User: How does a binder cover a surface where greasy leucines lie among hydroxyl groups and charged side chains? That is the problem at this largely helical site on an anti-sigma factor antagonist from Actinomycetota.

Target: MRDTASKLDPTPVPPNVHSHLRVEVRSEPRATVLAVSGELDLASSPALEEALERVRESDPATLILDLRELVFIDSTGLSVLVKADQRARETGKRFGLVNGPSQVQRLLVLTGLTERLTMADTPEELLSGD

Starting minibinder, 82 residues: SNEDLIWLAIVTIYKDGSIDVLILDKDGNIVKVESGLTLDEAIKVVKDVMDEYDLKILEIIEFDNGGPGVKWFIIKLIPKNQ

The two are predicted to dock like this:
């Protein structure tokens, strides 16, 4: 018997074998925020790409991708982040990332993407732009 | 400095042996995205980009990302005339 019926117990557990991604879109006065939770990989990347495409139709001046609930990313998932940044630069729009947990952040540091992407620990830091 | 010339081949190897490859140029732009590769295919993808852009391997960084048996290689590439 799987223990998924115990969802009222918020005790952290390892990801199960049926990994998935959730993308929550929030339109806020100063930005559109996509909060990403779960695993971003080959199987789940299309869901994020579709969400990004829908957000692009409303043409927000600032787009924030919130990685705080992301537990895993692979190179396919990384390519989605890089592509979103490239598209923002090409269209003169602002794009920023809220830092994820240490395992995701360490990958971004090792790839040097922290030097290229706009990143902060909170959405408010991304919006404080001087 | 040589740091401004570094390209990256980011290689993810899954437990089942399948391989994803992402290659970025020195400016962070995507050069190649391939998924579900065999080892031979992944080697060919990286080698073809190295040959096309006249690159050599500067450094290989190996680490585990804590996923289900997933291993990463981050390959730093640099022009051969350095």
């Amino acid at each position: 018997m799987r223990d998924t019926a115990s969802k009222l117990d918020p005790t952290p557990v390892p990801p199960n074998v049926h990994s998935h991604l959730r993308v929550e879109v929030r339109s806020e006065p100063r930005a559109t925020v996509l909060a990403v939770s779960g695993e971003l990989d080959l199987a789940s990347s299309p869901a994020l790409e579709e969400a990004l495409e829908r957000v692009r139709e409303s043409d927000p001046a600032t787009l924030i991708l919130d990685l705080r609930e992301l537990v895993f990313i692979d190179s396919t998932g990384l390519s989605v982040l890089v592509k979103a940044d490239q598209r923002a630069r090409e269209t003169g729009k602002r794009f920023g990332l809220v830092n994820g947990p240490s395992q995701v952040q360490r990958l971004l540091v090792l790839t040097g993407l922290t030097e290229r992407l706009t990143m902060a620990d909170t959405p408010e830091e991304l919006l404080s732009g001087d | 400095s040589n740091e401004d010339l570094i390209w990256l081949a980011i290689v993810t190897i899954y437990k089942d042996g399948s391989i994803d490859v992402l290659i970025l140029d020195k400016d962070g732009n995507i050069v190649k995205v391939e998924s579900g590769l065999t080892l031979d295919e992944a080697i060919k993808v990286v080698k073809d980009v190295m040959d096309e852009y006249d690159l050599k391997i500067l450094e290989i960084i190996e680490f585990d990302n804590g996923g289900p048996g997933v291993k990463w290689f981050i390959i730093k590439l640099i022009p051969k005339n350095q």

Model: It has to bury nonpolar surface while leaving polar groups a partner or access to water. Every structure and binding effect discussed here is computed, not measured. Each mutant is compared with the parent sequence, meaning the best design so far.

User: Take T12N with N65K. The binder's Thr12, on strand 1, hydrogen-bonds to target Ser75, and its loop residue Asn65 to the backbone of target Ile73.

Model: Predicted stability is about the same. Asn12 keeps the bonds to Ser75, while Lys65 finds no lasting partner, suggesting that the Ile73 bond is dispensable here.

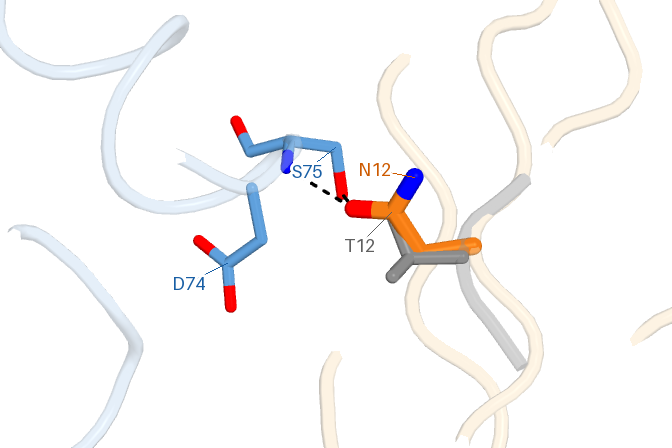
T12N beside target Asp74 and Ser75, with the old side chain gray, the new one orange and target residues blue. Throughout, dashed lines are the polar contacts of just the one model drawn; only those that persist from model to model count as bonds in the text.

User: What about D20A? On strand 2, Asp20 hydrogen-bonds to target Thr76 and sits near the negative charge of target Asp74.

Model: The mutant is expected to bind about as well. Ala20 only grazes target Ser75 and Thr76, so relief from repulsion may offset the lost bond.

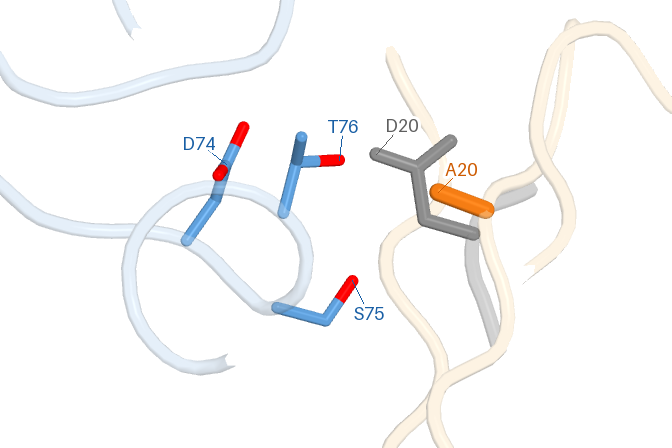
D20A near target Asp74, Ser75 and Thr76.

User: And D20S at that same aspartate, with S35Y in a loop that rests on target Leu42?

Model: The pair is predicted neither to stabilize nor to destabilize the complex. Ser20 skims target Ser75 and Thr76, and Tyr35 still meets Leu42, its ring apparently adding little.

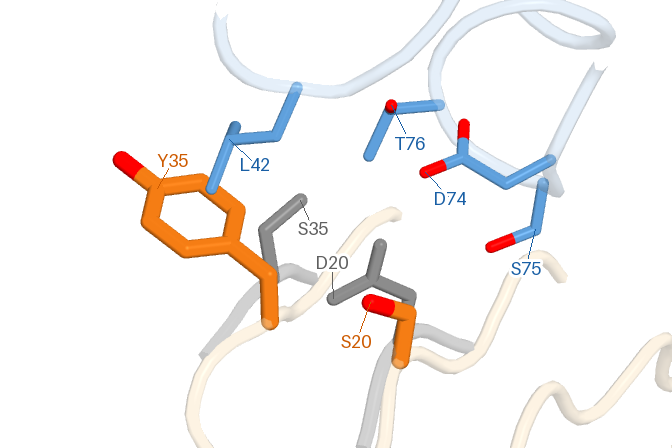
D20S and S35Y with target Leu42, Asp74, Ser75 and Thr76.

User: Consider I10N with D27R. Ile10, on strand 1, lies against target Leu78 and Thr111, and the binder's loop residue Asp27 brushes target Arg116.

Model: This is predicted to destabilize the complex greatly. No reliable pose emerges, so new contacts cannot be described. Burying an amide against leucine may be costly, but neither substitution is tested alone.

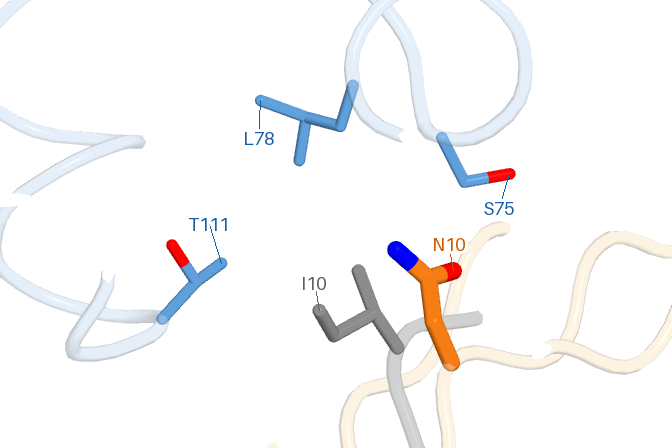
I10N with target Ser75, Leu78 and Thr111.

User: Suppose that isoleucine takes I10T instead, alongside V21M on strand 2, where Val21 just reaches target Ser75.

Model: Little change in binding is expected. Thr10 makes a backbone hydrogen bond to Ser75, Met21 stays marginal, and binder Leu24 gains contact with target Leu113. Threonine is branched like isoleucine, which may preserve the fit.

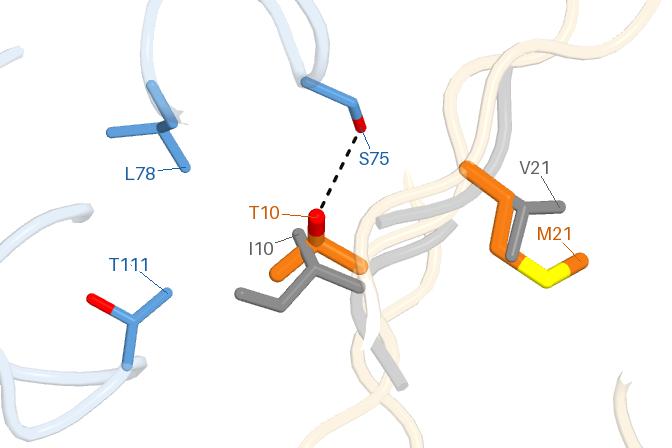
I10T and V21M with target Ser75, Leu78 and Thr111.

User: How do L24V and V33Y fare? Leu24, on strand 2, touches target Val82, and Val33, on strand 3, touches target Ser79.

Model: This mutant is expected to be a much stronger binder and becomes the parent sequence. Both contacts persist, and Tyr33 adds a hydrogen bond to target Thr76. Binder Tyr14 also switches from target Asp74 to Ser75. A ring tipped with a hydroxyl plausibly suits this polar patch, though the credit belongs to the pair.

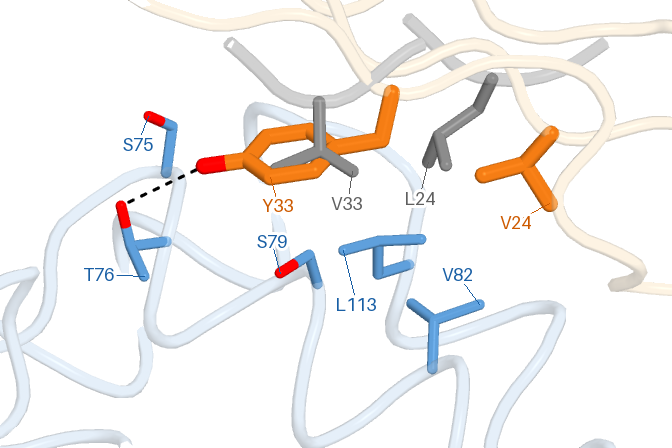
V33Y and L24V with target Thr76, Ser79, Val82 and Leu113.

User: What of L8N with D20A? In this parent sequence, Leu8 on strand 1 lies against target Gly112 and Arg116, and binder Asp20 bonds to target Ser75.

Model: Together they are predicted to destabilize the complex severely. The binder shifts, with Asn8 bonding to the backbone of target Thr111 and the Ala20 backbone to Ser75. Binder Ile6 loses target Arg116 and binder Ile10 loses target Leu113, which may outweigh the new bonds.

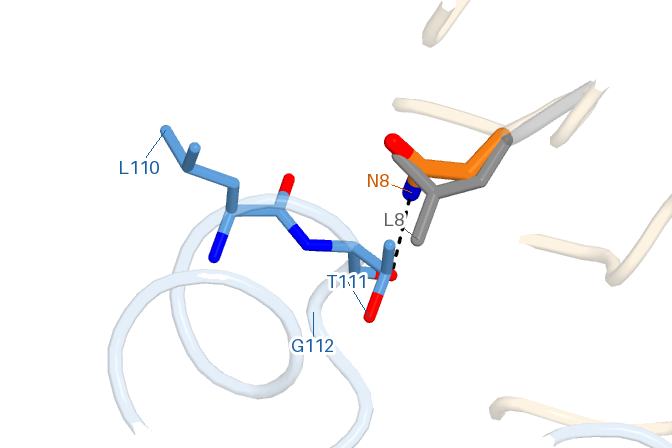
L8N with target Leu110, Thr111 and Gly112, the old binder laid onto the new pose.

User: Now pair L8N with G67K, at a loop glycine that has no regular target contact.

Model: A much weaker binder is expected. The pose moves and Asn8 again bonds to target Thr111, while Lys67 forms salt bridges with target Glu39 and Asp41 and touches Phe72. Exposed salt bridges often yield little because water competes for the charges, and that may apply here.

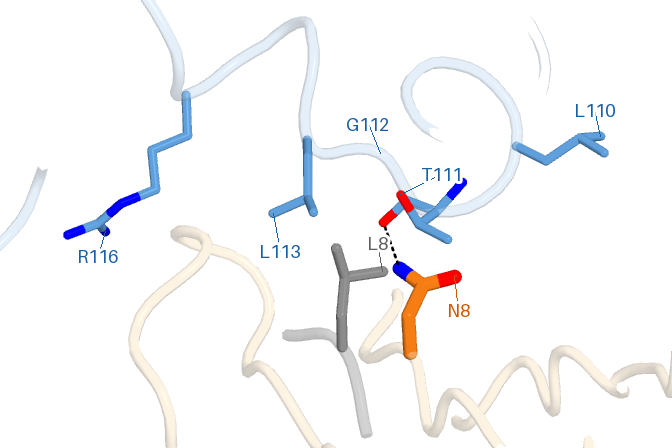
L8N with the target stretch from Leu110 to Leu113, and Arg116.

User: What if Leu8 stays, and G67K joins D20A, removing the side chain that bonds to target Ser75?

Model: That is predicted to destabilize the complex. Lys67 makes the same salt bridges and the Ala20 backbone bonds to Ser75, but binder Tyr14 and Asp27 lose their bonds to target Ser75 and Arg89, respectively. Those losses may tip the balance.

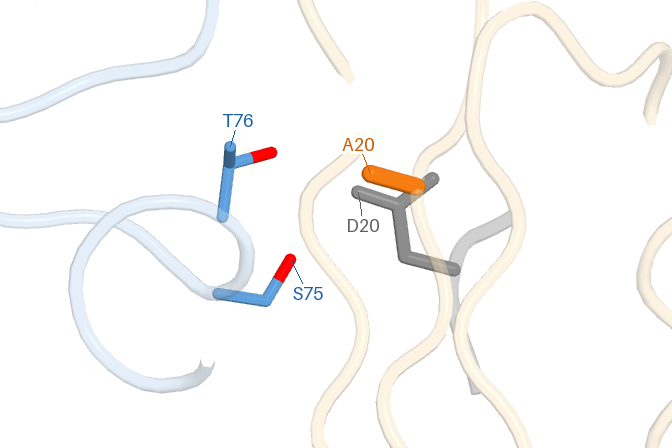
D20A beside target Ser75 and Thr76.

User: And L8N alone, replacing the leucine next to target Gly112 and Arg116?

Model: It is expected to be a weaker binder. Asn8 bonds to the target's Thr111 backbone, probably too little to repay lost contacts with target Arg116 and Leu113. The drop is smaller than with D20A or G67K added, so neither seems to help in that setting.

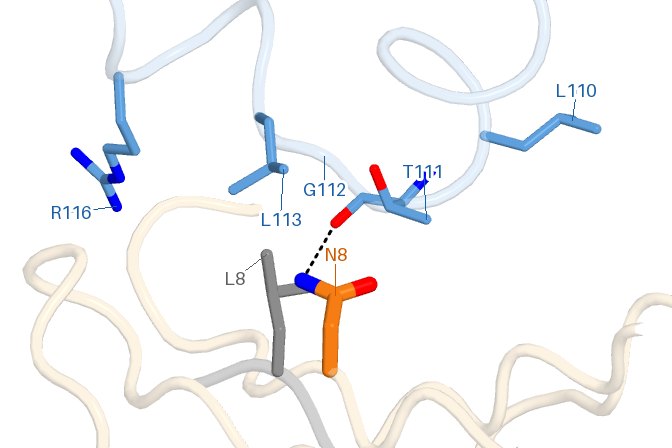
L8N among target Thr111, Gly112, Leu113 and Arg116.

User: Try G67K, at the free loop glycine, with W72I. Trp72, on strand 5, spans target Asp74, Ser75, Leu78, Leu107 and Thr111.

Model: The combination is predicted to destabilize the complex sharply. Lys67 forms its salt bridges, but Ile72 reaches only Asp74 and Leu107. The smaller side chain may leave space unfilled in this pose.

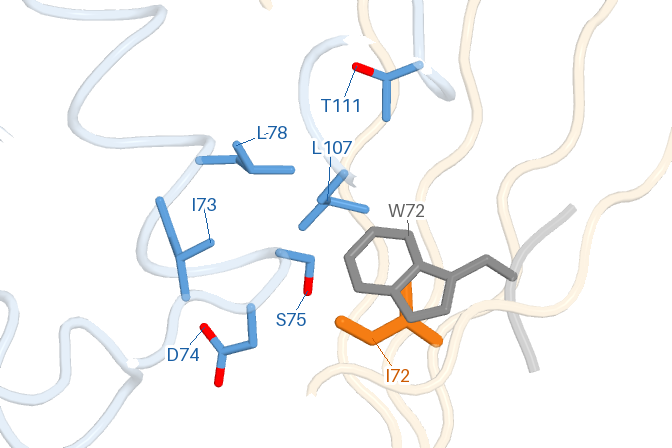
W72I with target Asp74, Ser75, Leu78, Leu107 and Thr111.

User: What happens with L8N and W72I, which replace that same leucine and tryptophan together?

Model: They are predicted to stabilize the complex, and both enter the parent sequence. The binder repositions: Asn8 bonds to the target's Thr111 backbone, Ile72 meets target Phe72, Asp74 and Leu107, and binder Ile10 settles against target Ser75 and Leu78. Since L8N alone is unfavorable, W72I makes the difference in its presence. Perhaps removing the bulky ring allows a pose that suits the asparagine.

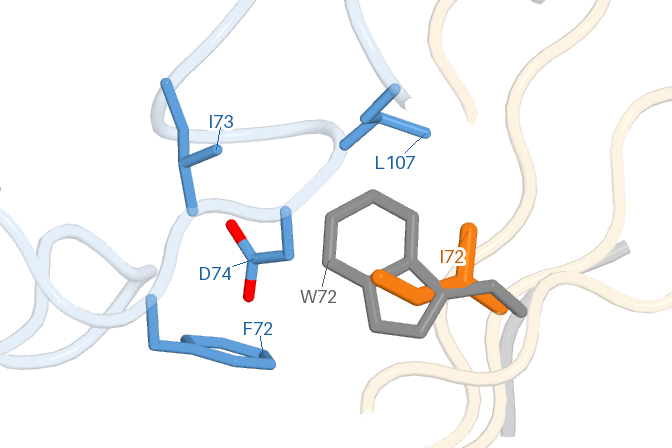
W72I with target Phe72, Ile73, Asp74 and Leu107, the old binder laid onto the new pose.

User: How about T12N with D64Y? Thr12 now touches target Asp74 and bonds to Ser75, while the binder's loop residue Asp64 hardly reaches target Arg106.

Model: This is expected to be a far weaker binder. Asn12 bonds to Asp74 and Ser75, Tyr64 has no consistent partner, and binder Tyr14 loses target Leu42. T12N is tolerated in an earlier mutant, so the cause could be D64Y or a poorer fit for asparagine in the new pose.

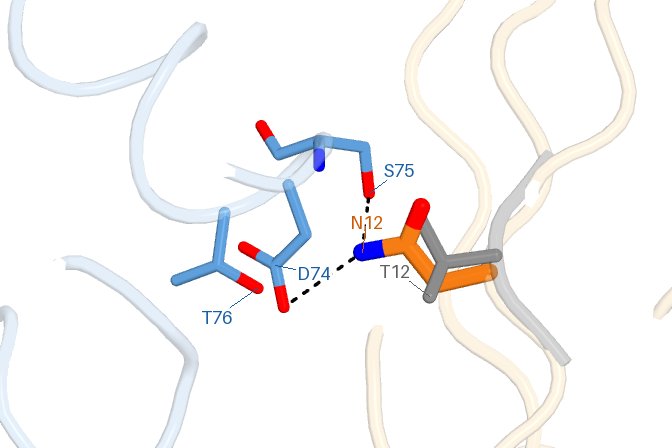
T12N with target Asp74, Ser75 and Thr76.

User: What does D20A do in this parent sequence, where Asp20 bonds to target Thr76?

Model: Here it is predicted to stabilize the complex, and it is carried forward. The Ala20 backbone bonds to target Ser75, and binder Ser35 gains contact with target Leu42. Alanine may avoid the cost of partly burying a charge. Earlier mutants carrying it are neutral or unfavorable, so the benefit seems to depend on its surroundings.

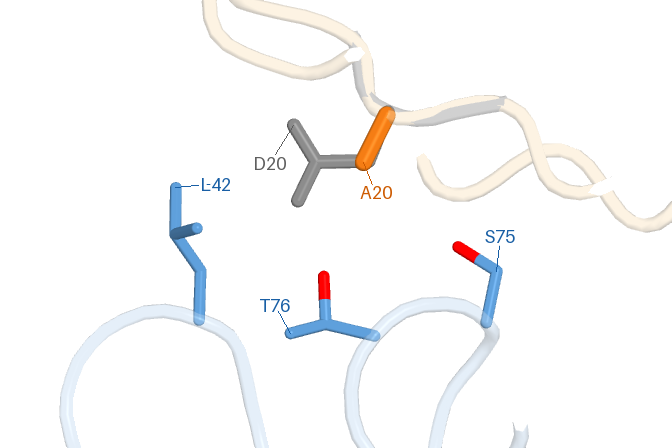
D20A with target Leu42, Ser75 and Thr76.

User: And I30Q? This loop isoleucine covers target Ser79, Val82 and Lys83.

Model: Predicted binding hardly moves, so Ile30 stays. Gln30 bonds to Ser79, keeps Lys83 and makes a backbone bond to target Gln86. Polar contacts seem to compensate for lost nonpolar ones.

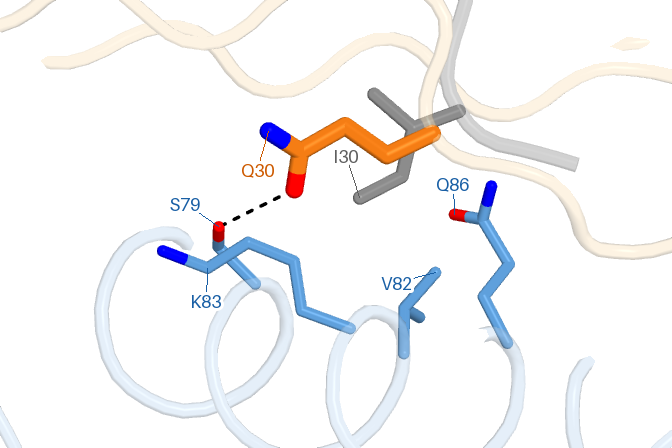
I30Q with target Ser79, Val82, Lys83 and Gln86.

User: Consider T12Y with N29M. Thr12 sits at target Asp74 and Ser75, and the binder's loop residue Asn29 bonds to target Arg116.

Model: These are predicted to destabilize the complex greatly. Tyr12 bonds to the backbone of target Ile73 and Met29 rests on target Gln86, but binder Ile10 and Ala20 lose their contacts with Ser75. The large ring may crowd its neighbors, although N29M could contribute.

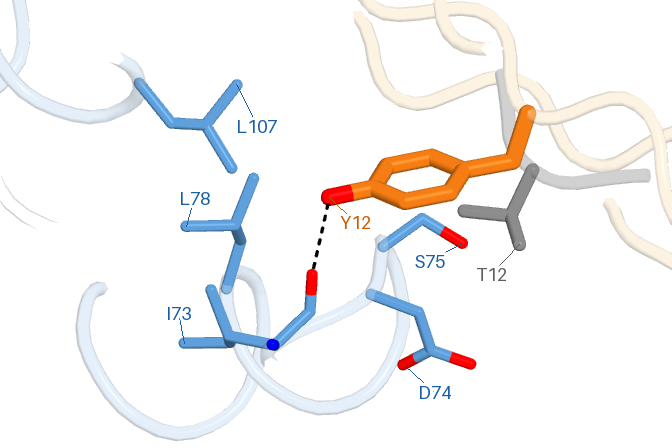
T12Y with target Ile73, Asp74, Ser75, Leu78 and Leu107.

User: What about I10L, where isoleucine contacts target Ser75, Leu78 and Thr111?

Model: The mutant is expected to be a much weaker binder. Leu10 keeps those partners and adds target Leu107, which binder Ile72 loses, while binder Tyr14 loses its bond to target Leu42. The contacts hardly explain so large a drop. Branching next to the backbone may matter, consistent with the earlier tolerance of threonine.

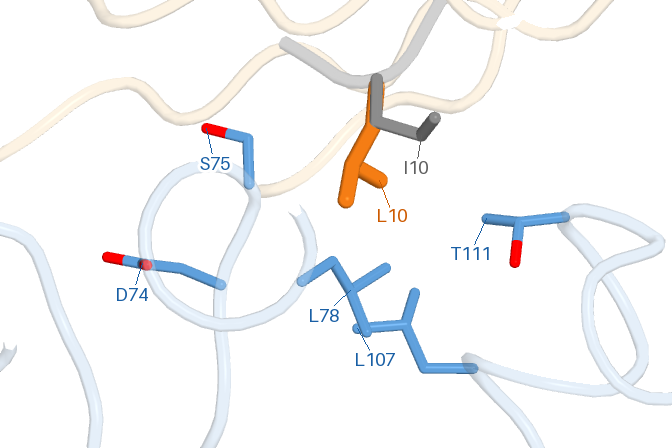
I10L with target Ser75, Leu78, Leu107 and Thr111.

User: Take A20E with L22N, both on strand 2. The Ala20 backbone bonds to target Ser75, and Leu22 lies across target Ser75, Leu78 and Ser79.

Model: The pair is predicted to destabilize the complex strongly. Glu20 bonds to target Ser75 and Thr76 but brings negative charge near Asp74. Asn22 bonds to the Ser75 backbone and gives up the leucine's packing. Repulsion, lost burial or both could be responsible.

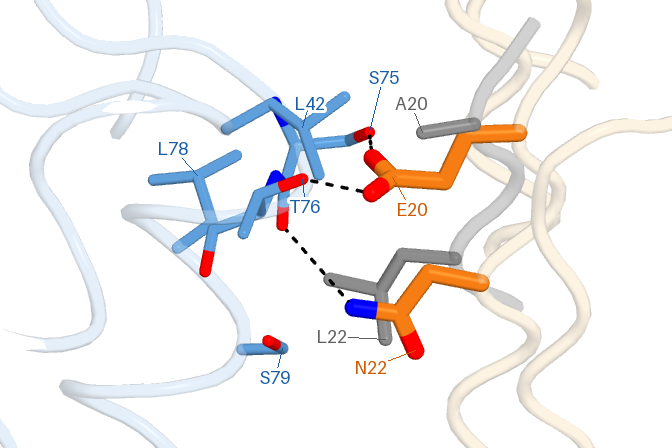
A20E and L22N with target Ser75, Thr76, Leu78 and Ser79.

User: And Y14Q? On strand 1, Tyr14 leans on target Leu42 and Asp74, bonding to the Leu42 backbone, Asp74 and Thr76.

Model: About equal binding is expected, and the parent sequence is kept. Gln14 makes only glancing contact with Leu42 and Asp74. The contacts do not explain why this costs so little.

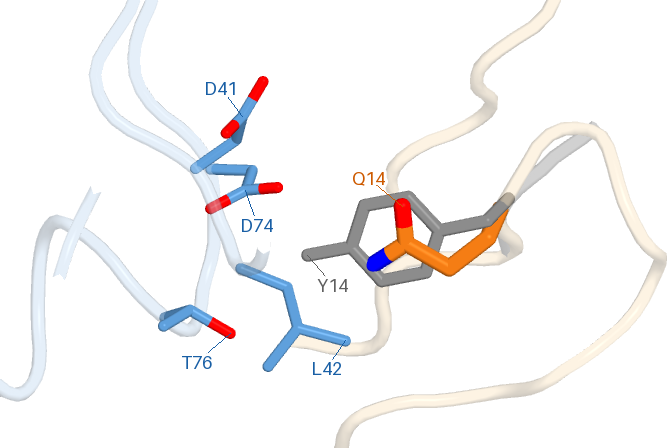
Y14Q with target Asp41, Leu42, Asp74 and Thr76.

User: Which design comes out best overall?

Model: The one carrying L8N, D20A, L24V, V33Y and W72I. It has a confidently modelled interface and is expected to be a much stronger binder than the start.

Its sequence: SNEDLIWNAIVTIYKDGSIAVLIVDKDGNIVKYESGLTLDEAIKVVKDVMDEYDLKILEIIEFDNGGPGVKIFIIKLIPKNQ

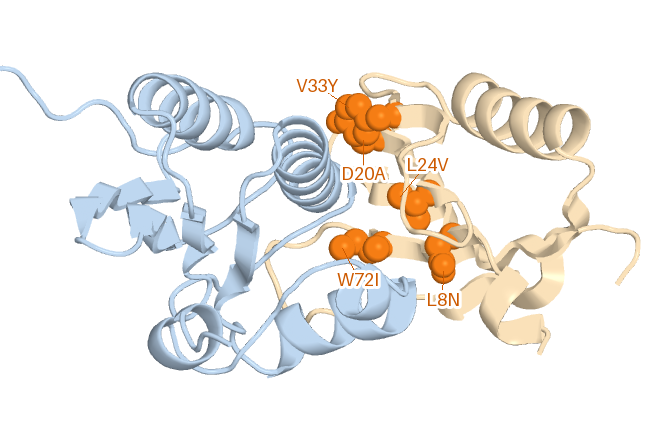
The whole final complex, with the target pale blue, the binder pale orange and side chains that differ from the start as orange spheres.

User: So what does this target want from a binder?

Model: The predictions favor closely fitted nonpolar side chains over the target's leucines: binder Ile10 and Leu22 at Leu78, and binder Phe63 and Ile74, neither of them varied, at Leu107 and Leu110. Around target Ser75 and Thr76, they favor a compact Thr12, a small uncharged Ala20, and the hydrogen-bonding Tyr33, which arrives together with Val24. Binder Asn8 and Ile72 are favored as a pair, while binder positions 14 and 30 tolerate glutamine.

They disfavor leucine at binder position 10, and Asn8 while Trp72 remains. With less certainty, since these come in pairs, they argue against asparagine at binder positions 10 or 22, a bulky ring at 12, and glutamate at 20 near target Asp74. No mutant with the Lys67 salt bridges improves, so the predictions appear to favor overall fit above added polar contacts.